Student: What is the target, and where does the binder sit?

Tutor: It is a bacterial WYL domain-containing protein, possibly just one domain of it. The site spans helices and loops near its N-terminus, mixing acidic and hydrophobic side chains.

Student: Here is the target: MQRQALPPDFEETRDTTAQDLESVPDINLDAVHMLERCMAEYHIAEVDYAEPDDRPATIRIRPAFIRTSKARNLVAWGFPVGADHWIDLRLDRIRDVRDTGEVFQPRW

The starting binder is a nanobody, numbered sequentially along its chain: DVQLVESGGGLVQPGGSLRLSCAASESISSIRYMAWYRQGPGEQRELVAVISLFGTKVYADSVKGRFTISRDNAKNMVYLLMSNLRPEDTAVYYCNRFRRTPWGQGTQVTVSS

The predicted pose of the binder on its target:
Amino acid sequence: MQRQALPPDFEETRDTTAQDLESVPDINLDAVHMLERCMAEYHIAEVDYAEPDDRPATIRIRPAFIRTSKARNLVAWGFPVGADHWIDLRLDRIRDVRDTGEVFQPRW
Amino acid sequence: DVQLVESGGGLVQPGGSLRLSCAASESISSIRYMAWYRQGPGEQRELVAVISLFGTKVYADSVKGRFTISRDNAKNMVYLLMSNLRPEDTAVYYCNRFRRTPWGQGTQVTVSS
């Protein structure tokens, strides 16, 4: 069994503040709630995500935590299903989140 | 509509503590985000703290480390424990669902030396 290292950029992130939340009014709070549920229950999340050109993508991810990036974006970090590396998803690009109910074992 | 009644305010010296309470008229167990706001004299209302249904907490920088938001879904209560109070914490404090209206009457906190 191997525990996963924190993301390479983790030390450049910080805890989210109230001011950070107020600066991003377009976040879909229903989707964030479902993502938080998946984090708390250790469930794989299915995320509908807007790529930079607004092309839709569906990402299955083992979500870990939400932080504020150096660029002041709220981002969710996790491991995509089938991947061995971290990715971050900007909360303002998440269109929907579904709880798959599939349990994973966190390695962080 | 959920009615929210704030209480627990009062006059306190700097360095003191208060616990604010927010009583909901309906169950809050399905309310995803509850928040405390405050409005000082001549100021705009500002977000102080948010708590999610799963216990995630977010604070304004000005109160982090001194204030603690909590919720008791079984009692339909939201709390704000304020420690090491400062004169700049003087405000009317409001409880609400995050990003929702309307506002209750609030509860006055006055910190004076």

What holds them together?

Tutor: The binder's CDR1 and CDR2 cover the target helix running from Leu29 to Glu41. CDR3 meets target Leu21 through Leu29, while the end of CDR2 and the nearby framework reach target Asp15 through Glu22. All structures and binding effects here come from computation, not measurement. Each trial is compared with the parent, the best design so far.

Student: What does F98Y do in CDR3?

Tutor: It is predicted to weaken binding greatly. Binder Phe98 rests against target Leu21 and Leu29, and with tyrosine no reliable pose emerges. The added hydroxyl may be hard to accommodate beside those leucines in this parent.

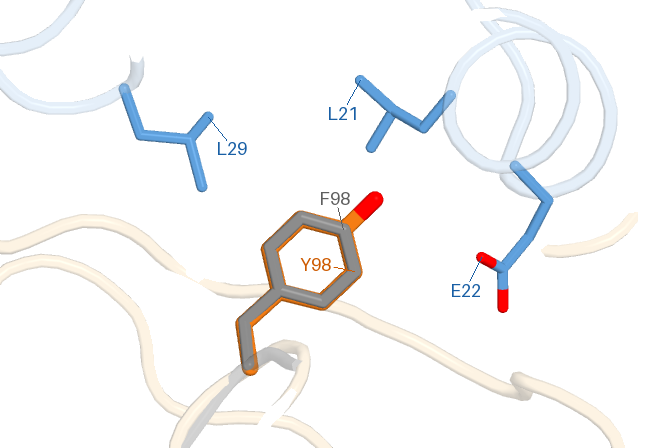
F98Y overlaid on the parent's pose near target Leu21, Glu22 and Leu29, with the old side chain gray, the new one orange and target residues blue. Here and below, any dashes link polar atoms that lie close in one sampled model; the discussion ignores those that don't recur across predictions.

Student: And F54W, in CDR2?

Tutor: That is a predicted loss. Binder Phe54 lies along target His33, Glu36, Arg37 and Ala40. Tryptophan keeps the first three but loses Ala40, so the larger ring seems to fit less well, even though binder Asp61 gains a backbone hydrogen bond to target Gln19.

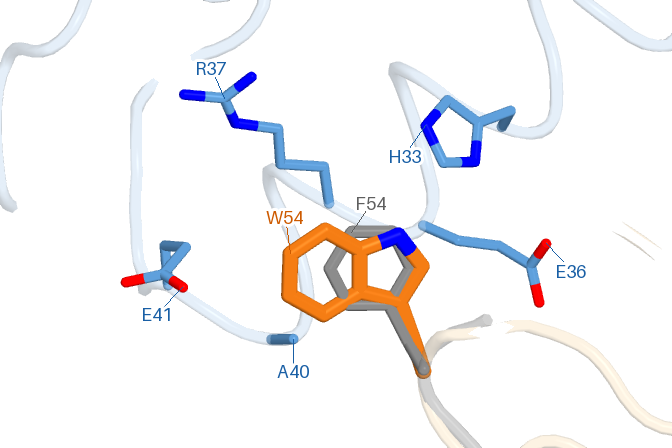
F54W beside target His33, Glu36, Arg37, Ala40 and Glu41.

Student: What about Y33S with F54L?

Tutor: The pair is far less likely to bind, by the model. Binder Tyr33, in CDR1, touches target Leu29 and hydrogen-bonds to Glu36 and the His33 backbone. Two aromatic rings go at once and the placement becomes uncertain, so neither change can be singled out.

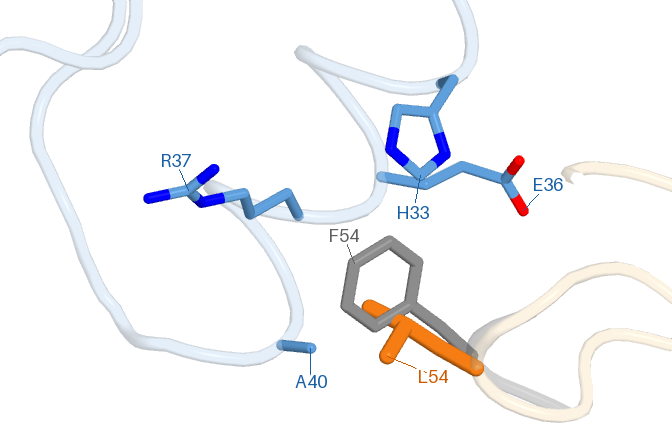
F54L overlaid on the parent's pose by target His33, Glu36, Arg37 and Ala40.

Student: How does S52M fare in CDR2?

Tutor: It is predicted to strengthen binding and becomes the parent. Binder Ser52 hydrogen-bonds to target Glu36, whereas methionine nestles against both Val32 and Glu36. Binder Tyr33 trades its bond to Glu36 for one to the target's Leu29 backbone. New bonds also link binder Arg32 to target His33, and the binder's Phe54 backbone to Glu36. Added hydrophobic contact and these rearranged bonds plausibly outweigh what is lost.

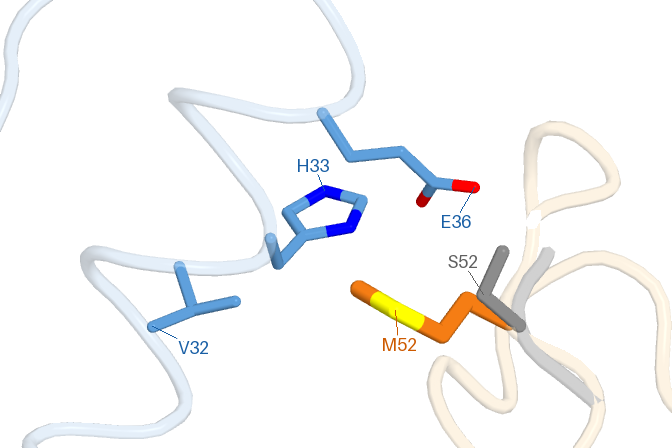
S52M with target Val32, His33 and Glu36.

Student: Suppose Y33A and F54T come together.

Tutor: They are predicted to destabilize the complex severely, leaving no dependable pose. Small side chains probably cannot cover target Leu29 and the His33 to Ala40 stretch as the two rings do, though their separate effects are unknown.

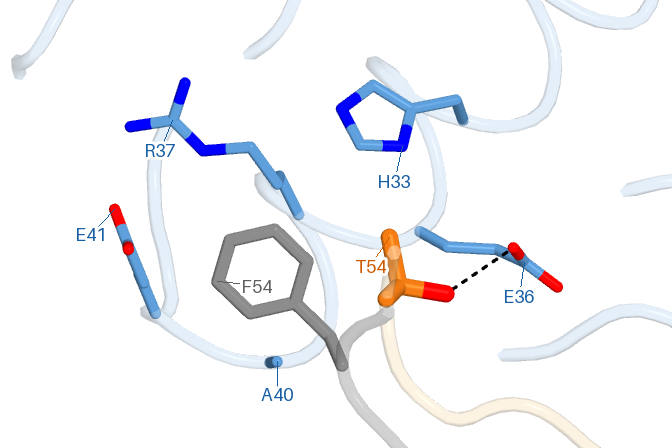
F54T near target His33, Glu36, Arg37, Ala40 and Glu41.

Student: What happens with T56E in CDR2?

Tutor: A large predicted loss. Binder Thr56 touches target Glu36 and hydrogen-bonds to it through both side chain and backbone. Glutamate would put one negative charge beside another, which may be why the model cannot settle on a pose.

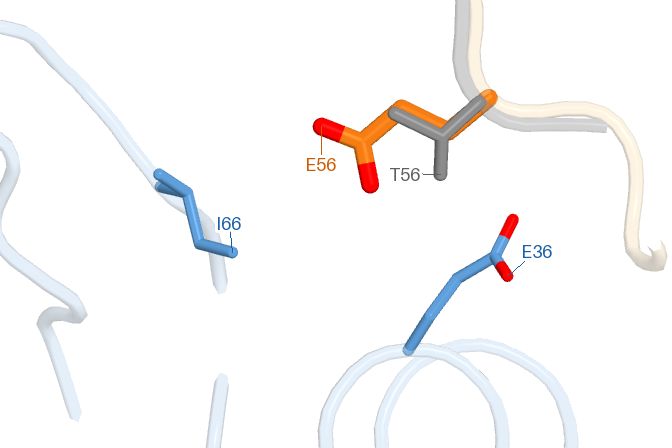
T56E overlaid on the parent's pose near target Glu36 and Ile66.

Student: And F98Y, now that the parent has Met52?

Tutor: It again underperforms badly in silico. This time there is a pose: binder Tyr98 keeps both target leucines and hydrogen-bonds to Glu22, which also gains a salt bridge from binder Arg99. But binder Arg32 loses its bond to target His33, and the backbones of binder Phe54 and Gly55 lose theirs to Glu36. The local gain seems to come at the expense of the helix contacts.

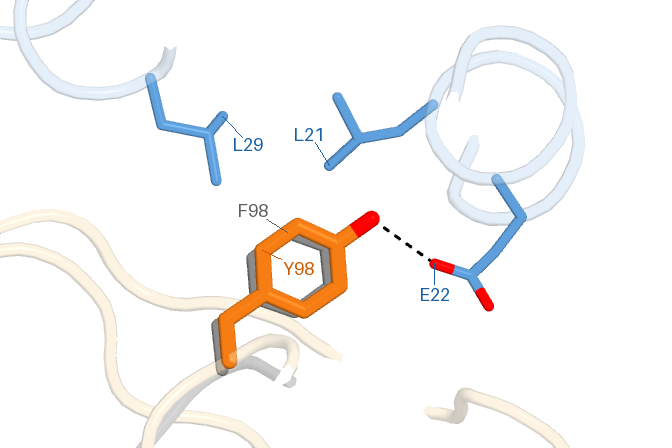
F98Y among target Leu21, Glu22 and Leu29.

Student: What do R32L in CDR1 and V58Y in CDR2 do together?

Tutor: They are predicted to weaken binding sharply. Leucine at binder position 32 still touches the target but gives up the salt bridge to Asp30 and the hydrogen bond to His33. Binder Tyr58 extends valine's contacts with target Thr17 and Ala18 to Thr16, Leu21 and Glu36, while binder Phe54 loses Glu36 and Ala40. Either the missing charge or the added bulk could be responsible.

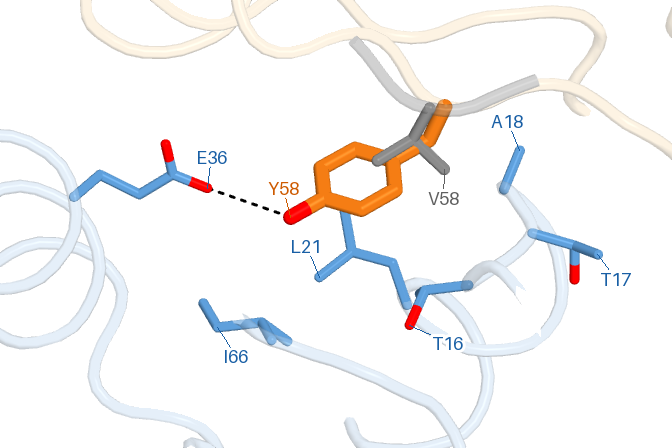
V58Y with target Thr16, Thr17, Ala18, Leu21, Glu36 and Ile66.

Student: What about F54L alone?

Tutor: By the model, it is much less likely to bind, and no clear pose forms. Leucine is hydrophobic too, so the binder's contact with target His33 through Ala40 appears to need a flat ring as well.

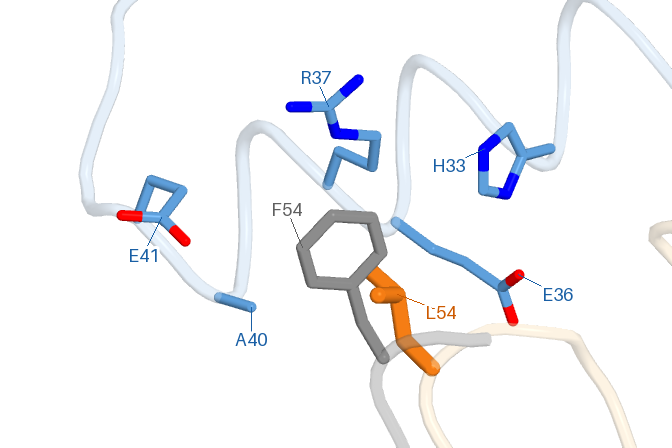
F54L beside target His33, Glu36, Arg37, Ala40 and Glu41.

Student: And Y33I?

Tutor: That brings a steep predicted loss, with no trustworthy placement. Isoleucine might still touch target Leu29, but it lacks the reach and the hydroxyl that let binder Tyr33 hydrogen-bond to the target backbone at Leu29 and His33.

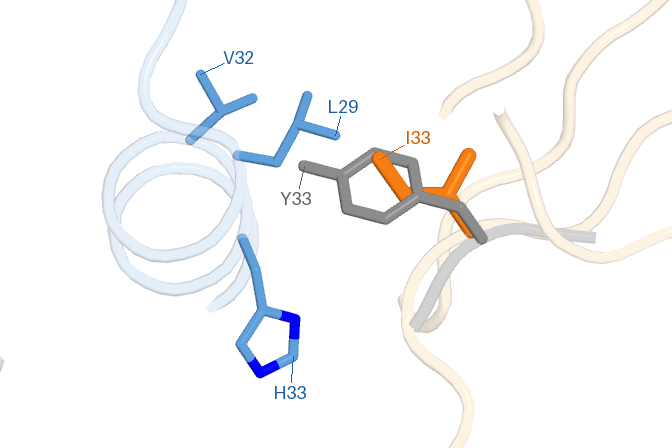
Y33I near target Leu29, Val32 and His33.

Student: How does V58I compare?

Tutor: It outperforms the parent in silico and is carried forward alongside Met52. Binder Val58 touches target Thr17 and Ala18, while isoleucine touches Thr16 and Thr17. One extra carbon may fit this edge more snugly, but the contacts alone do not explain the gain.

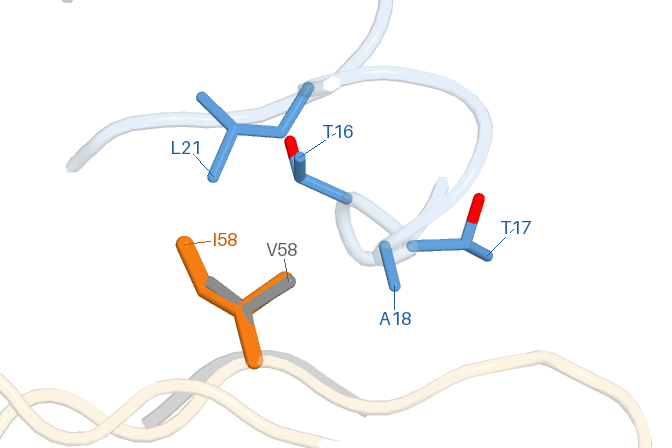
V58I with target Thr16, Thr17, Ala18 and Leu21.

Student: What does F54D do?

Tutor: It is predicted to destabilize the complex greatly, and the pose is unresolved. Although target Arg37 is nearby, aspartate removes the binder's ring and brings negative charge close to target Glu36, both probably costly.

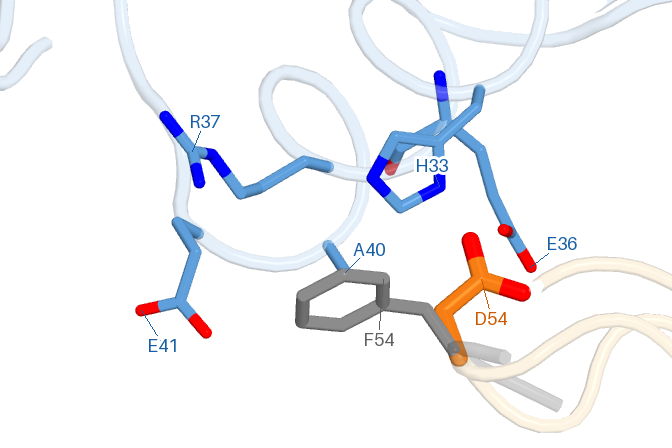
F54D overlaid on the parent's pose by target His33, Glu36, Arg37, Ala40 and Glu41.

Student: And R99H, in CDR3?

Tutor: A heavy predicted loss, without a convincing pose. Binder Arg99 forms a salt bridge with target Glu22, leans on Pro25 and hydrogen-bonds to the backbones of Leu21 and Pro25. Histidine is shorter and mostly neutral, so it probably cannot span those partners.

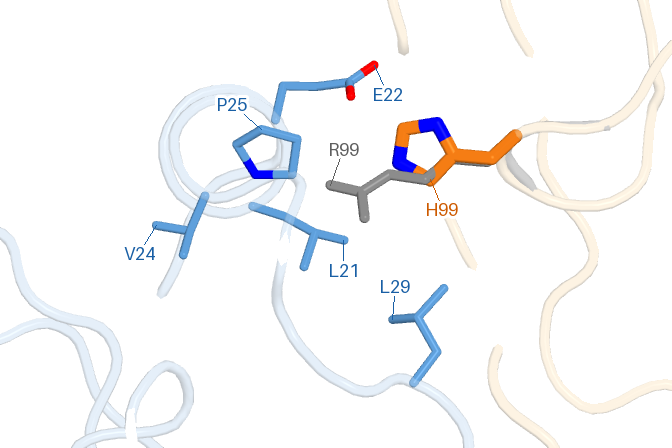
R99H overlaid on the parent's pose near target Leu21, Glu22, Val24, Pro25 and Leu29.

Student: How about Y33R?

Tutor: It underperforms by a wide margin in silico and finds no definite position. Arginine can donate hydrogen bonds, but a flexible, charged chain seems a poor substitute for the binder's ring against target Leu29 and His33.

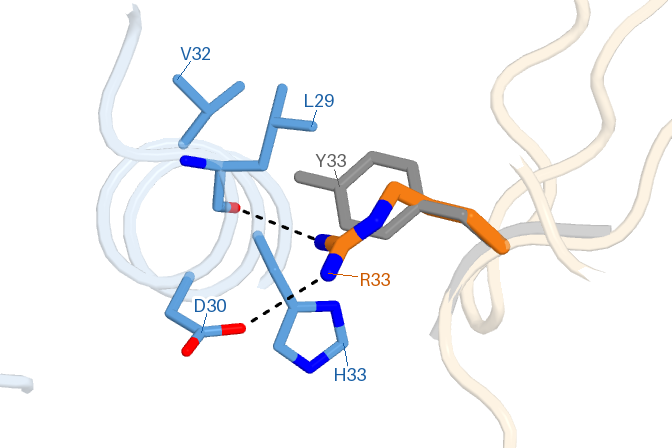
Y33R by target Leu29, Asp30, Val32 and His33.

Student: What comes of T56R?

Tutor: It is predicted to weaken binding markedly. Binder Arg56 forms a salt bridge with target Glu36 and reaches Ile66, touching it and bonding to its backbone. However, threonine's hydrogen bonds to Glu36 go, as do those from the backbones of binder Phe54 and Gly55. A compact network appears to serve this glutamate better than an opposite charge does.

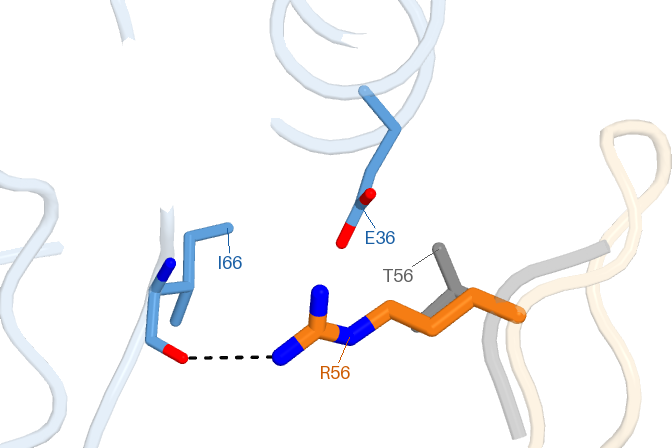
T56R with target Glu36 and Ile66.

Student: And R32K?

Tutor: Predicted binding is essentially unchanged, and the parent keeps arginine. Binder Lys32 retains the salt bridge to target Asp30 and the contact with His33, losing only the hydrogen bond to His33. That suggests the positive charge matters more than that bond.

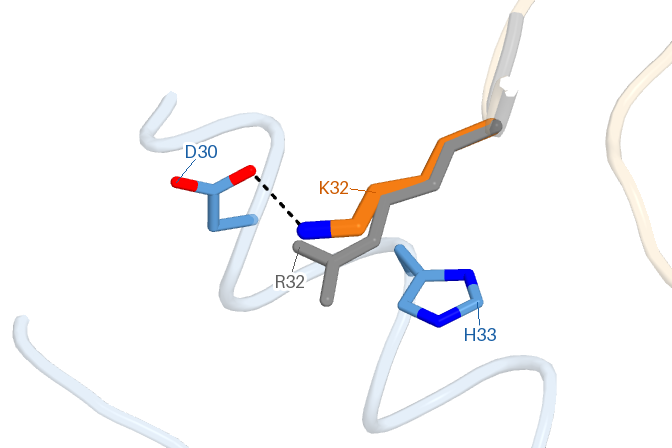
K32 replacing the binder's arginine, the change R32K, beside target Asp30 and His33.

Student: What about F54Y with F98Y?

Tutor: Together they are predicted to stabilize the complex, and both enter the parent. Binder Tyr54 keeps all of phenylalanine's contacts, including the backbone bond to target Glu36. Binder Tyr98 keeps the target leucines and adds a hydrogen bond to Glu22, while binder Arg99 gains one to the target's Val24 backbone.

Student: Why does Tyr98 behave differently here?

Tutor: This time the helix contacts survive. Binder Tyr54 or Ile58 may make that possible, but neither change in this pair is tried alone on this parent, so the credit stays shared.

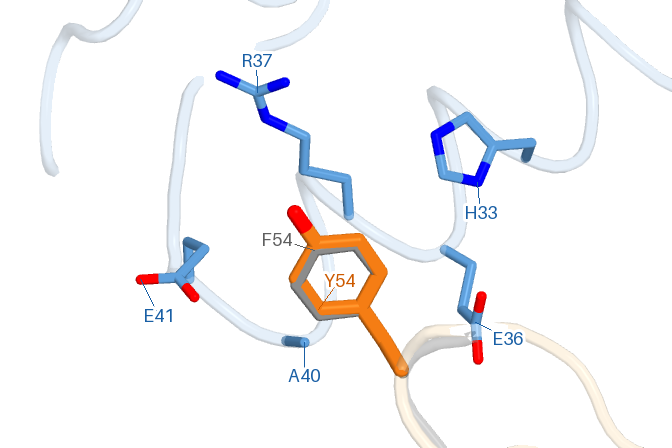
F54Y along target His33, Glu36, Arg37, Ala40 and Glu41.

Student: What follows from Y54W with Y98F?

Tutor: A large predicted loss. Binder Trp54 shifts from target His33 toward Glu41, and Phe98 cannot hydrogen-bond to target Glu22. The bonds from binder Arg32 to target His33 and from binder Arg99 to target Val24 also disappear. This fits tryptophan's earlier showing, though either change may contribute.

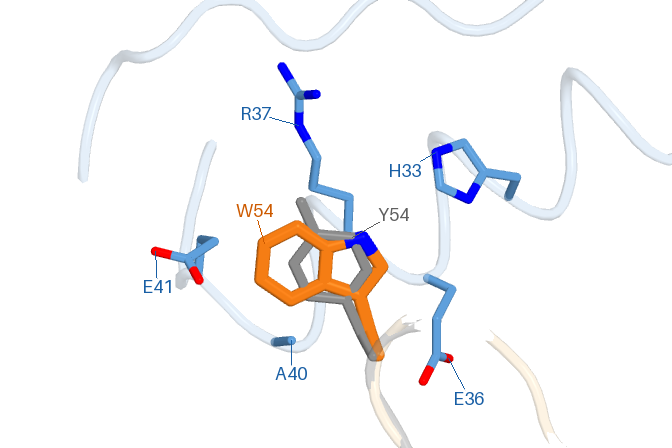
Y54W near target His33, Glu36, Arg37, Ala40 and Glu41.

Student: And R99N?

Tutor: It is less likely to bind, by the model. Binder Asn99 makes no lasting contact with the target, giving up the Glu22 salt bridge and the backbone bonds to Leu21, Val24 and Pro25. Binder Tyr98 also stops packing against Glu22. Like histidine, asparagine probably lacks the length and charge needed.

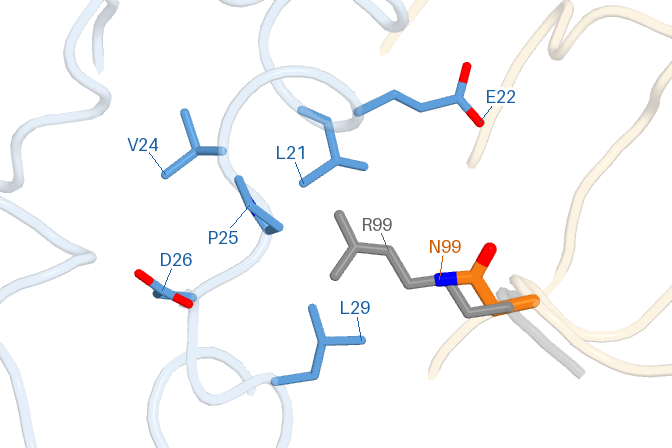
R99N by target Leu21, Glu22, Val24, Pro25, Asp26 and Leu29.

Student: Which design is best overall?

Tutor: The one carrying S52M, F54Y, V58I and F98Y, a large predicted gain over the start with a confidently modelled interface: DVQLVESGGGLVQPGGSLRLSCAASESISSIRYMAWYRQGPGEQRELVAVIMLYGTKIYADSVKGRFTISRDNAKNMVYLLMSNLRPEDTAVYYCNRYRRTPWGQGTQVTVSS

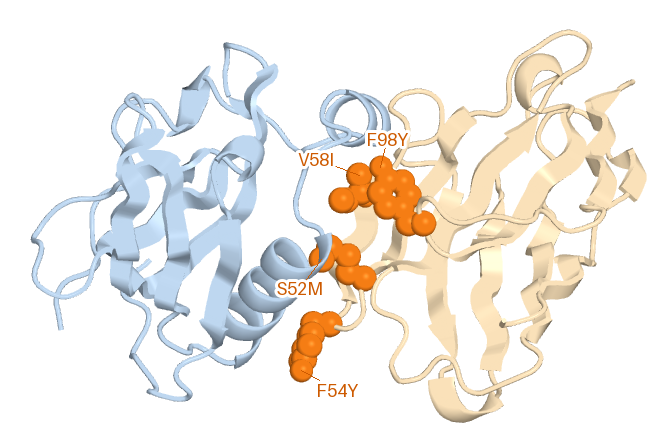
The final complex, with the target pale blue, the binder pale orange and side chains that differ from the start as orange spheres.

Student: So what does this target want from a binder?

Tutor: Along the target's Leu29 to Ala40 helix, the predictions favor tyrosine at binder position 33, methionine at 52 and a single aromatic ring at 54. They favor threonine at 56, preserving the hydrogen bonds around target Glu36, and arginine or lysine at 32, facing target Asp30.

Elsewhere they favor isoleucine at binder position 58 against target Thr17, and arginine at 99 for target Glu22 and the neighboring backbone. Binder position 98 suits a ring against target Leu21 and Leu29, with tyrosine favored only in the design that also has Tyr54 and Ile58.

They disfavor replacing binder Tyr33, putting tryptophan or a nonaromatic residue at 54, placing a long charged side chain at 56, or shortening 99. New contacts also tend not to pay when they cost the CDR2 backbone its hold on target Glu36.